Mutating an antibody Fv against a Nannocystis DUF3892 protein

The target is a DUF3892 domain-containing protein from Nannocystis, possibly just one domain of it: MIEKLPPGTFDRMSLYYITHATTESGAVTKLKASQDVRTALGQVMTKADMIRLLEHGHHGAETWHAGKSAPVRVIDGRYLRSDANDTRADNLGDLPPV

The starting Fv, with each chain numbered sequentially: VH: EVQLQQSGPELVQPGASVKISCKTSGYTFTDRAIHWVKQSHGKSLEWIGGISPYFDTISYKQSFKDKATLTVDKSSSTAYMELNSLTSEDSAVYYCATGRLNYWGQGTLVTVSA VL: DILLTQSPAILSVSPGERVSFSCRASQSVRAYLHWFQQRINGSPRLLIEYASFLESGIPSRFSGSGSGTDFTLTINSVESEDIADYYCQQFFGNGYTFGSGTKLEIK

Computed backbone of the complex, before any changes:
């Protein structure tokens, strides 16, 4: 179930911390992301939703696990990765499932 | 293959307006924002603004808010930038680009002559 | 606005030399910095995204490093095709801004 996506704008950076990811058949199917890792409140969204945020506005994303973060980038408009590898597959590291 | 094809060069008089087109292909038009960038001769690049055809939002760098107007036509997968009240300071190459500036058009030269 | 200052304005090197381009931000942009190449009469070309991630199709002699305010683009062994202007660009603050640019010349 996906909560309302914020409107994309170029006026203000919106940084999301991805704290959870569910993988099915080797692909990320849903994520939990929050603008503040100190709260229990996060948005569950699809991979496609996150890619749309990253491609449309002043949005950034980072993985967040055990106090460490890494930037997340979009590969070929279809995959999310937090490592330096350009493989056409998702990799968000060792995040717990949603 | 993502491609952005811009309209051809413009030679215009001071005080006139010009509308530059940026036709996209190779992706679903609403999946990525379109940005516009100015480059005066021999100078650096300057972001003008961006438009999201998915969120229907527009943002301008403050110095361009009264100069540029960004629009899209979703049915033709085309973005437009109109520059008004042209002066010699507006003479430049103008680029469109997608996403996080990862695909660029070929540029449109605008020359404002006396 | 976040200002990006690139130095030097011109680098002149011989083929095969290692060259580094400097970009300094007026405030932290974390890792949200891209590097672009622009050959004469060409459009800008994305080389490095997120400070250090090499774009697909870009030769491995290019690399990027840095975070926060100080960033470096490096070409390990310059080739004649690398003659171009190089720009850094931030996308962390309000709006995007580009650096002043560094022209690479080959002796």
């Amino acid at each position: 179930m996906i909560e309302k996506l914020p409107p994309g704008t170029f006026d203000r950076m919106s940084l999301y911390y991805i704290t959870h990811a569910t993988t099915e058949s080797g692909a990320v199917t849903k994520l939990k992301a929050s603008q503040d890792v100190r709260t229990a409140l996060g948005q569950v969204m699809t991979k496609a939703d996150m890619i749309r945020l990253l491609e449309h506005g002043h949005h950034g994303a980072e993985t967040w696990h055990a106090g460490k973060s890494a930037p997340v980038r979009v590969i070929d408009g279809r995959y999310l990765r937090s490592d330096a590898n350009d493989t056409r597959a998702d990799n968000l590291g060792d995040l717990p499932p949603v | 293959e993502v491609q952005l094809q811009q309209s051809g060069p413009e030679l215009v008089q001071p005080g006139a307006s010009v509308k530059i087109s940026c036709k996209t292909s190779g992706y679903t038009f609403t999946d990525r924002a379109i940005h516009w960038v100015k480059q005066s001769h021999g100078k650096s690049l300057e972001w003008i603004g961006g438009i999201s055809p998915y969120f229907d939002t527009i943002s301008y760098k403050q110095s361009f808010k009264d100069k540029a107007t960004l629009t899209v036509d979703k049915s033709s997968s085309t973005a437009y930038m109109e520059l008004n009240s042209l002066t010699s300071e507006d003479s430049a190459v103008y680029y469109c680009a997608t996403g996080r500036l990862n695909y660029w058009g070929q540029g449109t030269l605008v020359t404002v002559s006396a | 606005d976040i200002l990006l200052t690139q130095s030097p304005a011109i680098l002149s090197v011989s083929p095969g030399e290692r060259v580094s381009f400097s970009c300094r931000a007026s405030q932290s942009v974390r890792a949200y910095l891209h590097w672009f190449q622009q050959r004469i009469n060409g459009s800008p070309r994305l080389l490095i995204e997120y400070a250090s991630f090499l774009e697909s199709g870009i030769p491995s002699r290019f690399s990027g490093s840095g975070s926060g305010t100080d960033f470096t683009l490096t070409i390990n062994s310059v080739e004649s095709e690398d003659i171009a202007d190089y720009y850094c660009q931030q996308f962390f603050g309000n709006g995007y801004t580009f650096g002043s640019g560094t022209k690479l010349e080959i002796k």

All structures and effects on binding here are computed, so treat them as plausible estimates rather than measurements.

1. Heavy A33N with heavy T57L ranks far lower than the starting design, our initial reference. The model cannot place this variant reliably, so there are no new contacts to read. Heavy A33 sits against target F10 and H56 and shares a backbone hydrogen bond with target E55, while heavy T57 only grazes target G8. A larger, polar residue may fit poorly at 33, but the mutations are not tested separately.

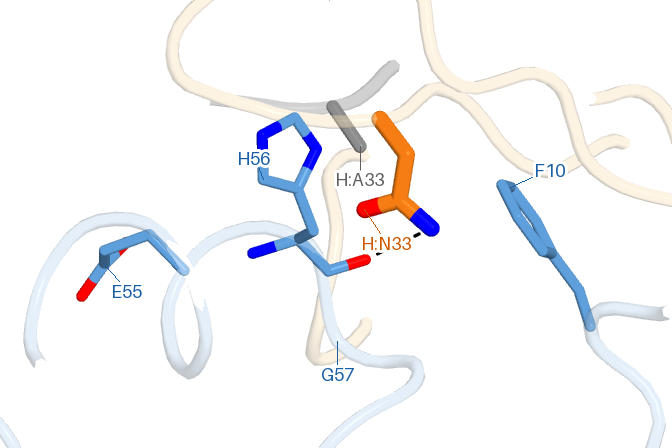
Heavy A33N near target F10, E55, H56 and G57, with the old side chain in gray, the new one in orange and target residues in blue. These views use one predicted model apiece and draw its polar contacts as dashes; only those that persist from model to model count as bonds in the text.

2. Heavy G50W, in CDR-H2, scores about level with the reference. Glycine hardly reaches target F10, whereas tryptophan lies against target P7 and H58, and light N94 now meets target D11. Meanwhile heavy A33, H35 and W47 all lose their packing on F10. It looks like an even trade, and the reference stays.

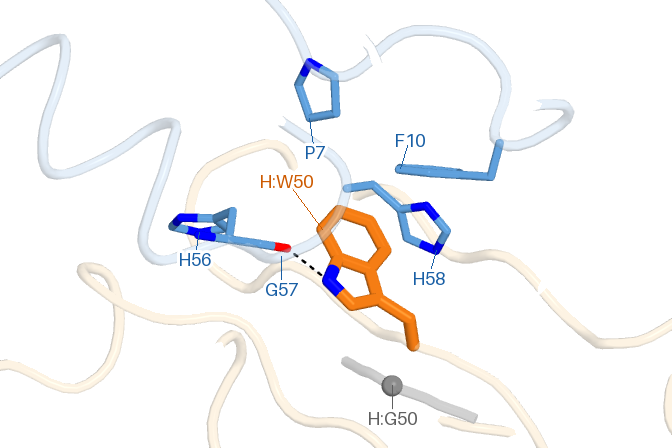
Heavy G50W with target P7, F10, H56, G57 and H58.

3. The combination of heavy R100V, light Y50W and light N94Q is strongly disfavored by the calculation. No dependable complex emerges. Valine cannot keep the salt bridge from heavy R100 to target E55, and tryptophan enlarges a ring already resting on target P71 and R73. Light N94 is only marginally involved. The lost charge is a reasonable suspect, though blame cannot be assigned.

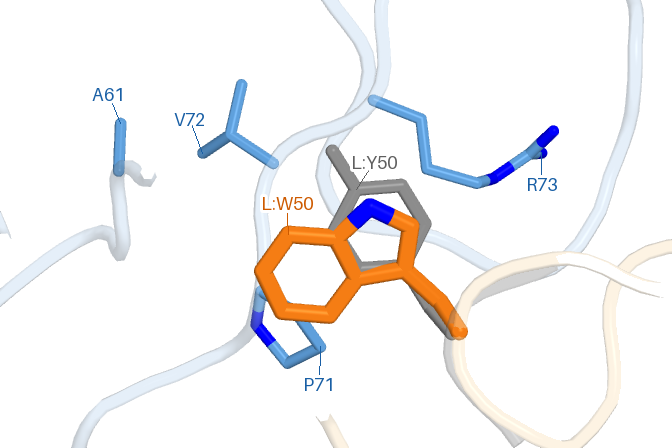
Light Y50W with target A61, P71, V72 and R73.

4. With heavy R100L and light R30Y, predicted affinity is much lower. Again the binding mode is uncertain. Both arginines pair with target glutamates in the reference: heavy R100 with E55, and light R30 with E62, alongside a hydrogen bond to target Y17. Neutral replacements plausibly leave those acids without good partners.

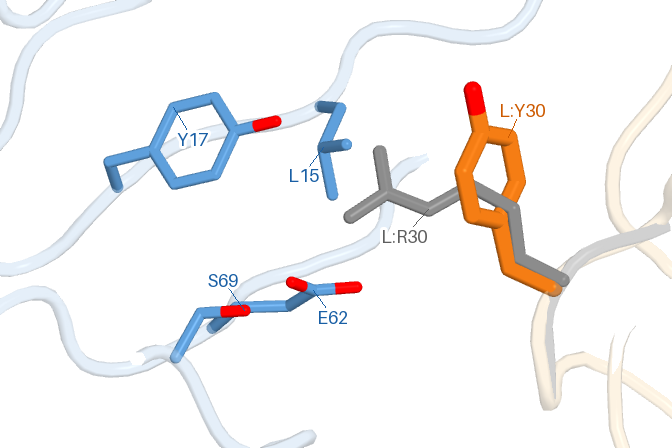
Light R30Y, laid onto the earlier design's pose, with target L15, Y17, E62 and S69.

5. Heavy S52F, heavy T57L and light F53S together leave the ranking essentially unchanged. The Fv docks differently, however. Heavy 52 exchanges its hydrogen bond to target H56 for packing against target R52, L53, H56 and G57, while heavy L57 brushes target L5 and Y16. Light 53 gives up target R73 and A84. Since T57L is tolerated here, A33N becomes the likelier problem in variant 1, although the altered pose weakens that inference. Nothing is kept.

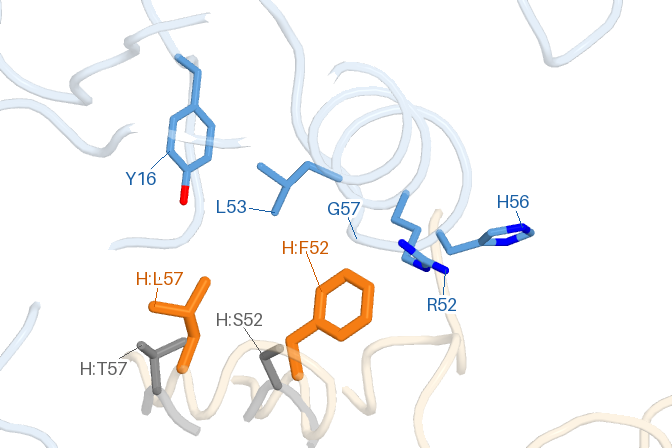
Heavy S52F and T57L, with the old binder laid onto the new pose, beside target Y16, R52, L53, H56 and G57.

6. Heavy G50Q ranks higher and becomes the reference. Glutamine reaches target G57 and H58 and hydrogen-bonds to the G57 backbone. A glycine leaves the main chain accessible, which probably suits a flexible amide. Elsewhere, heavy S59 gains a hydrogen bond to target H58 and light Y50 gains one to the target V72 backbone. Heavy A33 and H35 come off target F10, and heavy D31 loses its bond to target H56.

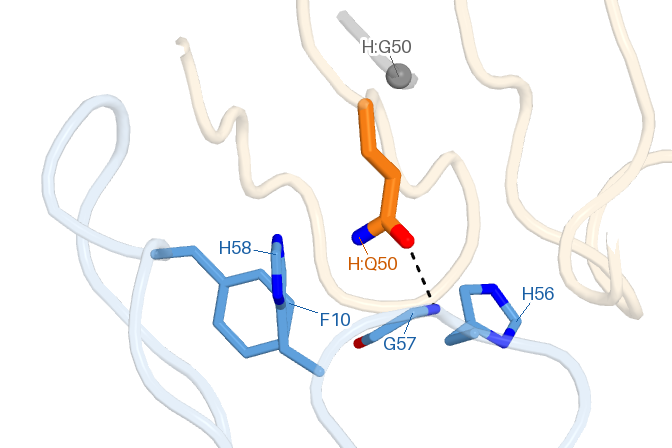
Heavy G50Q with target F10, H56, G57 and H58.

7. Heavy Y54F plus heavy T57I is expected to give a weaker binder. The ring at heavy 54 still rests on target R52, and isoleucine turns a faint touch on target P7 into packing on L5 and P7. These contacts do not explain the drop, and both mutations are discarded.

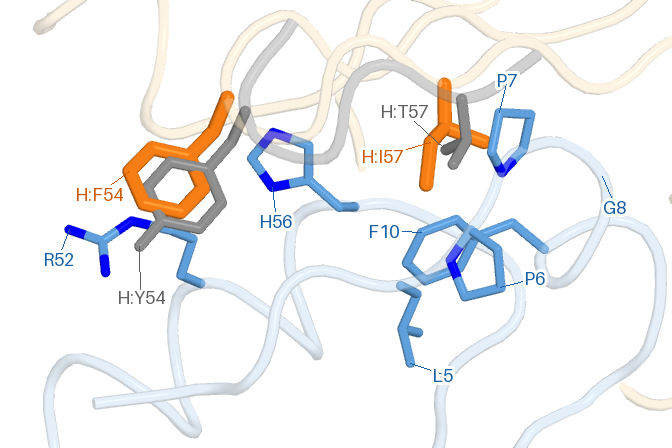
Heavy Y54F and T57I with target L5, P7, F10, R52 and H56.

8. The calculation favors heavy N102Q with light F53W, and both are carried forward. Light F53 covers target R73, D83 and A84, and tryptophan extends that footprint to P71 and S82. A broad indole is a good chemical match for proline and the flat face of arginine. The light L54 backbone also picks up a hydrogen bond to R73. Heavy 102 has no persistent target contact before or after, so F53W is the more visible explanation, though it is not isolated.

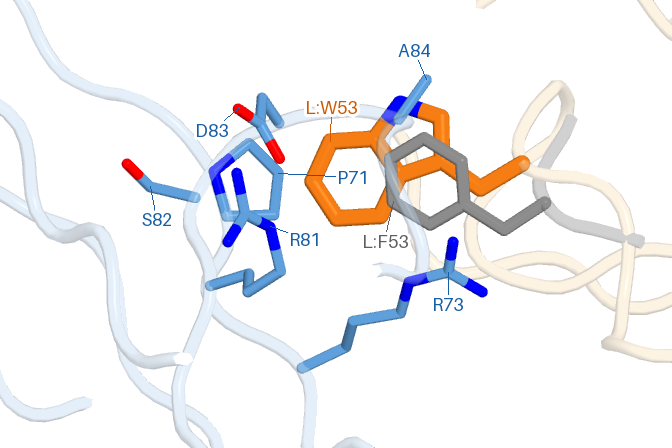
Light F53W with target P71, R73, R81, S82, D83 and A84.

9. Heavy T30I, Y54P and R100Y as a set score below the reference. Heavy R100 lies against target E55 and V74 and forms the E55 salt bridge, whereas tyrosine only skims target L54 and E55. Proline at heavy 54 contacts target H56 instead of R52, and the heavy I30 backbone bonds to H56. Heavy Q50 also loses its hold on target G57. This fits a need for positive charge at heavy 100, with the caveat that several things change together.

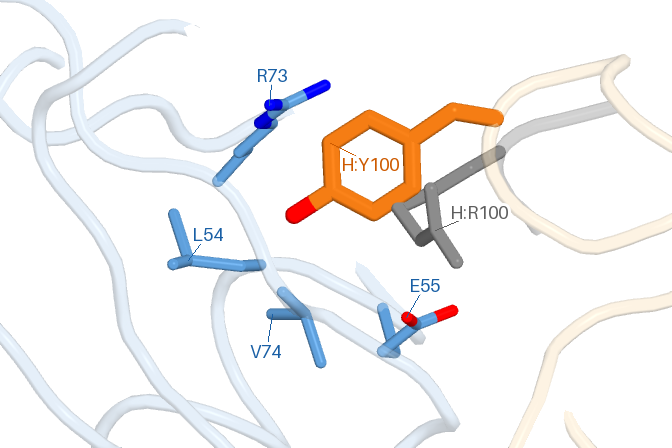
Heavy R100Y with target L54, E55, R73 and V74.

10. Light E49G, a framework mutation, lowers predicted affinity. The glutamate forms a salt bridge with target R73, and glycine offers nothing in its place. Its neighbors suffer too: light Y50 loses target P71 and V72, and light L54 loses its bond to R73. New heavy-chain contacts with target H56 evidently do not compensate. As a single mutation, this is direct support for keeping light E49.

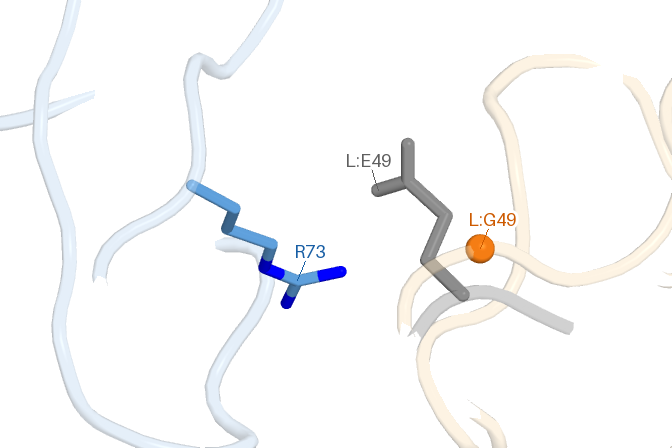
Light E49G with target R73.

11. A variant carrying heavy Y54W, light Y50F and light F91W is expected to be a stronger binder, and it takes over as the reference. Light 91, in CDR-L3, goes from scarcely reaching target M13 to packing on M13 and G60, and methionine generally sits well against aromatic rings. Heavy W54 keeps target R52. Light F50 keeps target P71 and R73 but loses the hydroxyl's bond to V72. The heavy D31 and R32 backbones gain bonds to target H56. Better aromatic coverage may be responsible, but the credit belongs to the set.

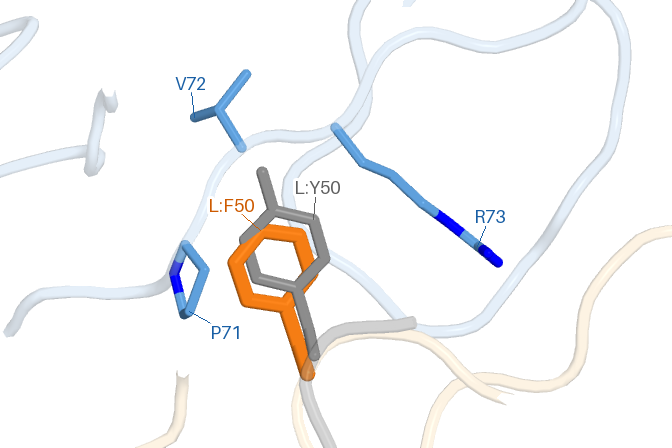
Light Y50F with target P71, V72 and R73.

12. Heavy Q50W, heavy R100K and light E55A score above the reference, and all three are kept. Heavy R100 engages target E55 and V74, whereas lysine hydrogen-bonds to the backbone of target L54, G57 and H59. Its compact ammonium group probably suits the carbonyls where this helix ends. Heavy W50 keeps the packing on target G57 without glutamine's hydrogen bond, and light Y96 now bonds to that backbone instead. Light A55 gives up a salt bridge to target R73. So the set ranks higher despite losing salt bridges, and what heavy 100 needs may be a cation rather than the E55 pairing itself.

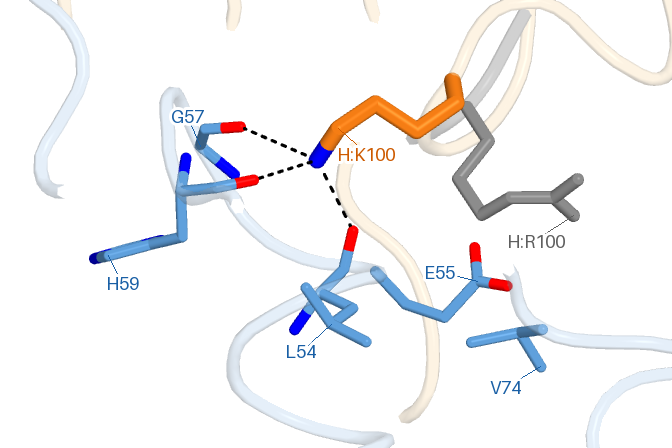
Heavy R100K with target L54, E55, G57, H59 and V74.

13. Heavy W50G restores the original glycine and makes no real difference to predicted affinity. Packing on target G57 disappears and heavy A33 loses its side of the target H56 contact, but heavy A33 and H35 settle back onto target F10. This mirrors variant 2 and suggests that tryptophan is not essential here. The reference keeps W50.

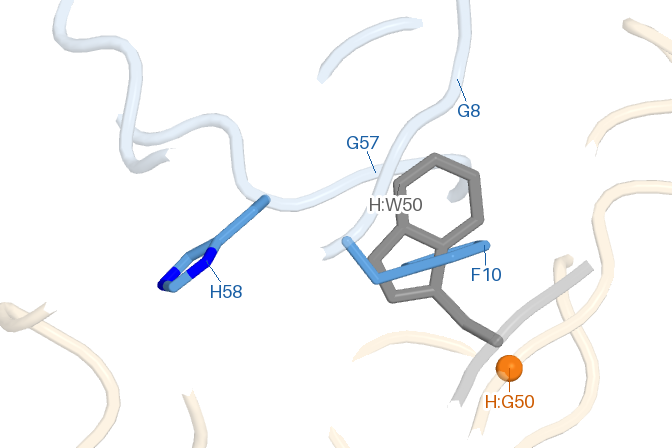
Heavy W50G with target G8, F10, G57 and H58.

14. Heavy I34M with light A31S ranks alongside the reference. Neither residue at heavy 34 makes lasting contact with the target, and light 31 just brushes target P71 either way. Conservative changes at such peripheral positions apparently matter little, and neither is adopted.

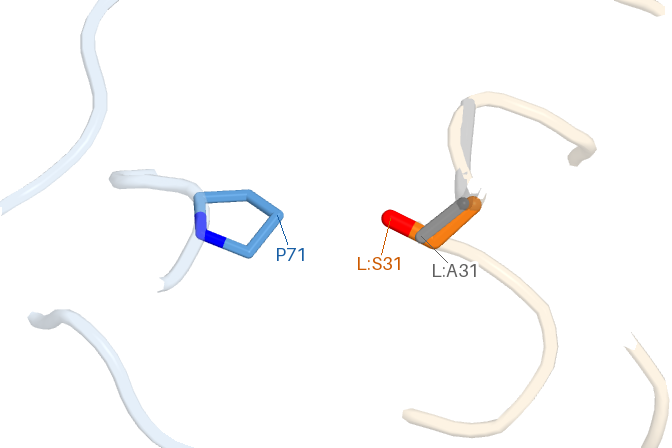
Light A31S with target P71.

15. Heavy S52N, light F92M and light G95S are jointly disfavored by the calculation. Heavy N52 still touches target H56 but lacks serine's hydrogen bond, and the backbones of heavy T30, D31 and R32 lose their bonds to H56 too. Light M92 retains target M13, and light 95 stays marginal. Heavy W50 gains contacts with target F10, H56 and H58, but disruption around H56 may outweigh them.

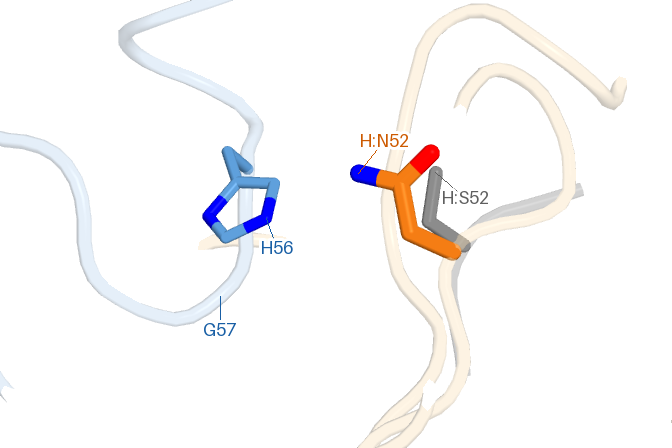
Heavy S52N with target H56 and G57.

The best design overall is variant 12, which ranks far above the start and has a confidently predicted interface. It carries heavy G50W, Y54W, R100K and N102Q, and light Y50F, F53W, E55A and F91W.

Its sequence: VH: EVQLQQSGPELVQPGASVKISCKTSGYTFTDRAIHWVKQSHGKSLEWIGWISPWFDTISYKQSFKDKATLTVDKSSSTAYMELNSLTSEDSAVYYCATGKLQYWGQGTLVTVSA VL: DILLTQSPAILSVSPGERVSFSCRASQSVRAYLHWFQQRINGSPRLLIEFASWLASGIPSRFSGSGSGTDFTLTINSVESEDIADYYCQQWFGNGYTFGSGTKLEIK

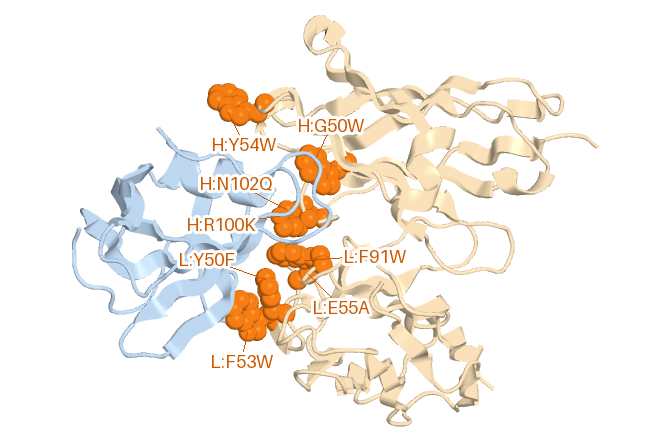
The whole final complex, with the target in pale blue, the binder in pale orange and side chains that differ from the start as orange spheres.

For this target, the predictions favor enclosing H56 with the backbone of heavy 30 to 33, keeping a small alanine at heavy 33 and serine at heavy 52. They favor a cation at heavy 100, where lysine reaches the backbone of target L54, G57 and H59, and the best design keeps light R30 opposite target E62. Target R73 is best served by an acid at light 49, with aromatics at light 50 and 53 covering the P71 to A84 patch. Tryptophans at heavy 54 and light 91 suit target R52 and M13, although they arrive together. Heavy 50 tolerates glycine, glutamine or tryptophan.

The calculations argue against removing light E49 and, less directly, against neutral residues at heavy 100, a larger residue at heavy 33, or changes that loosen the hydrogen bonds around target H56.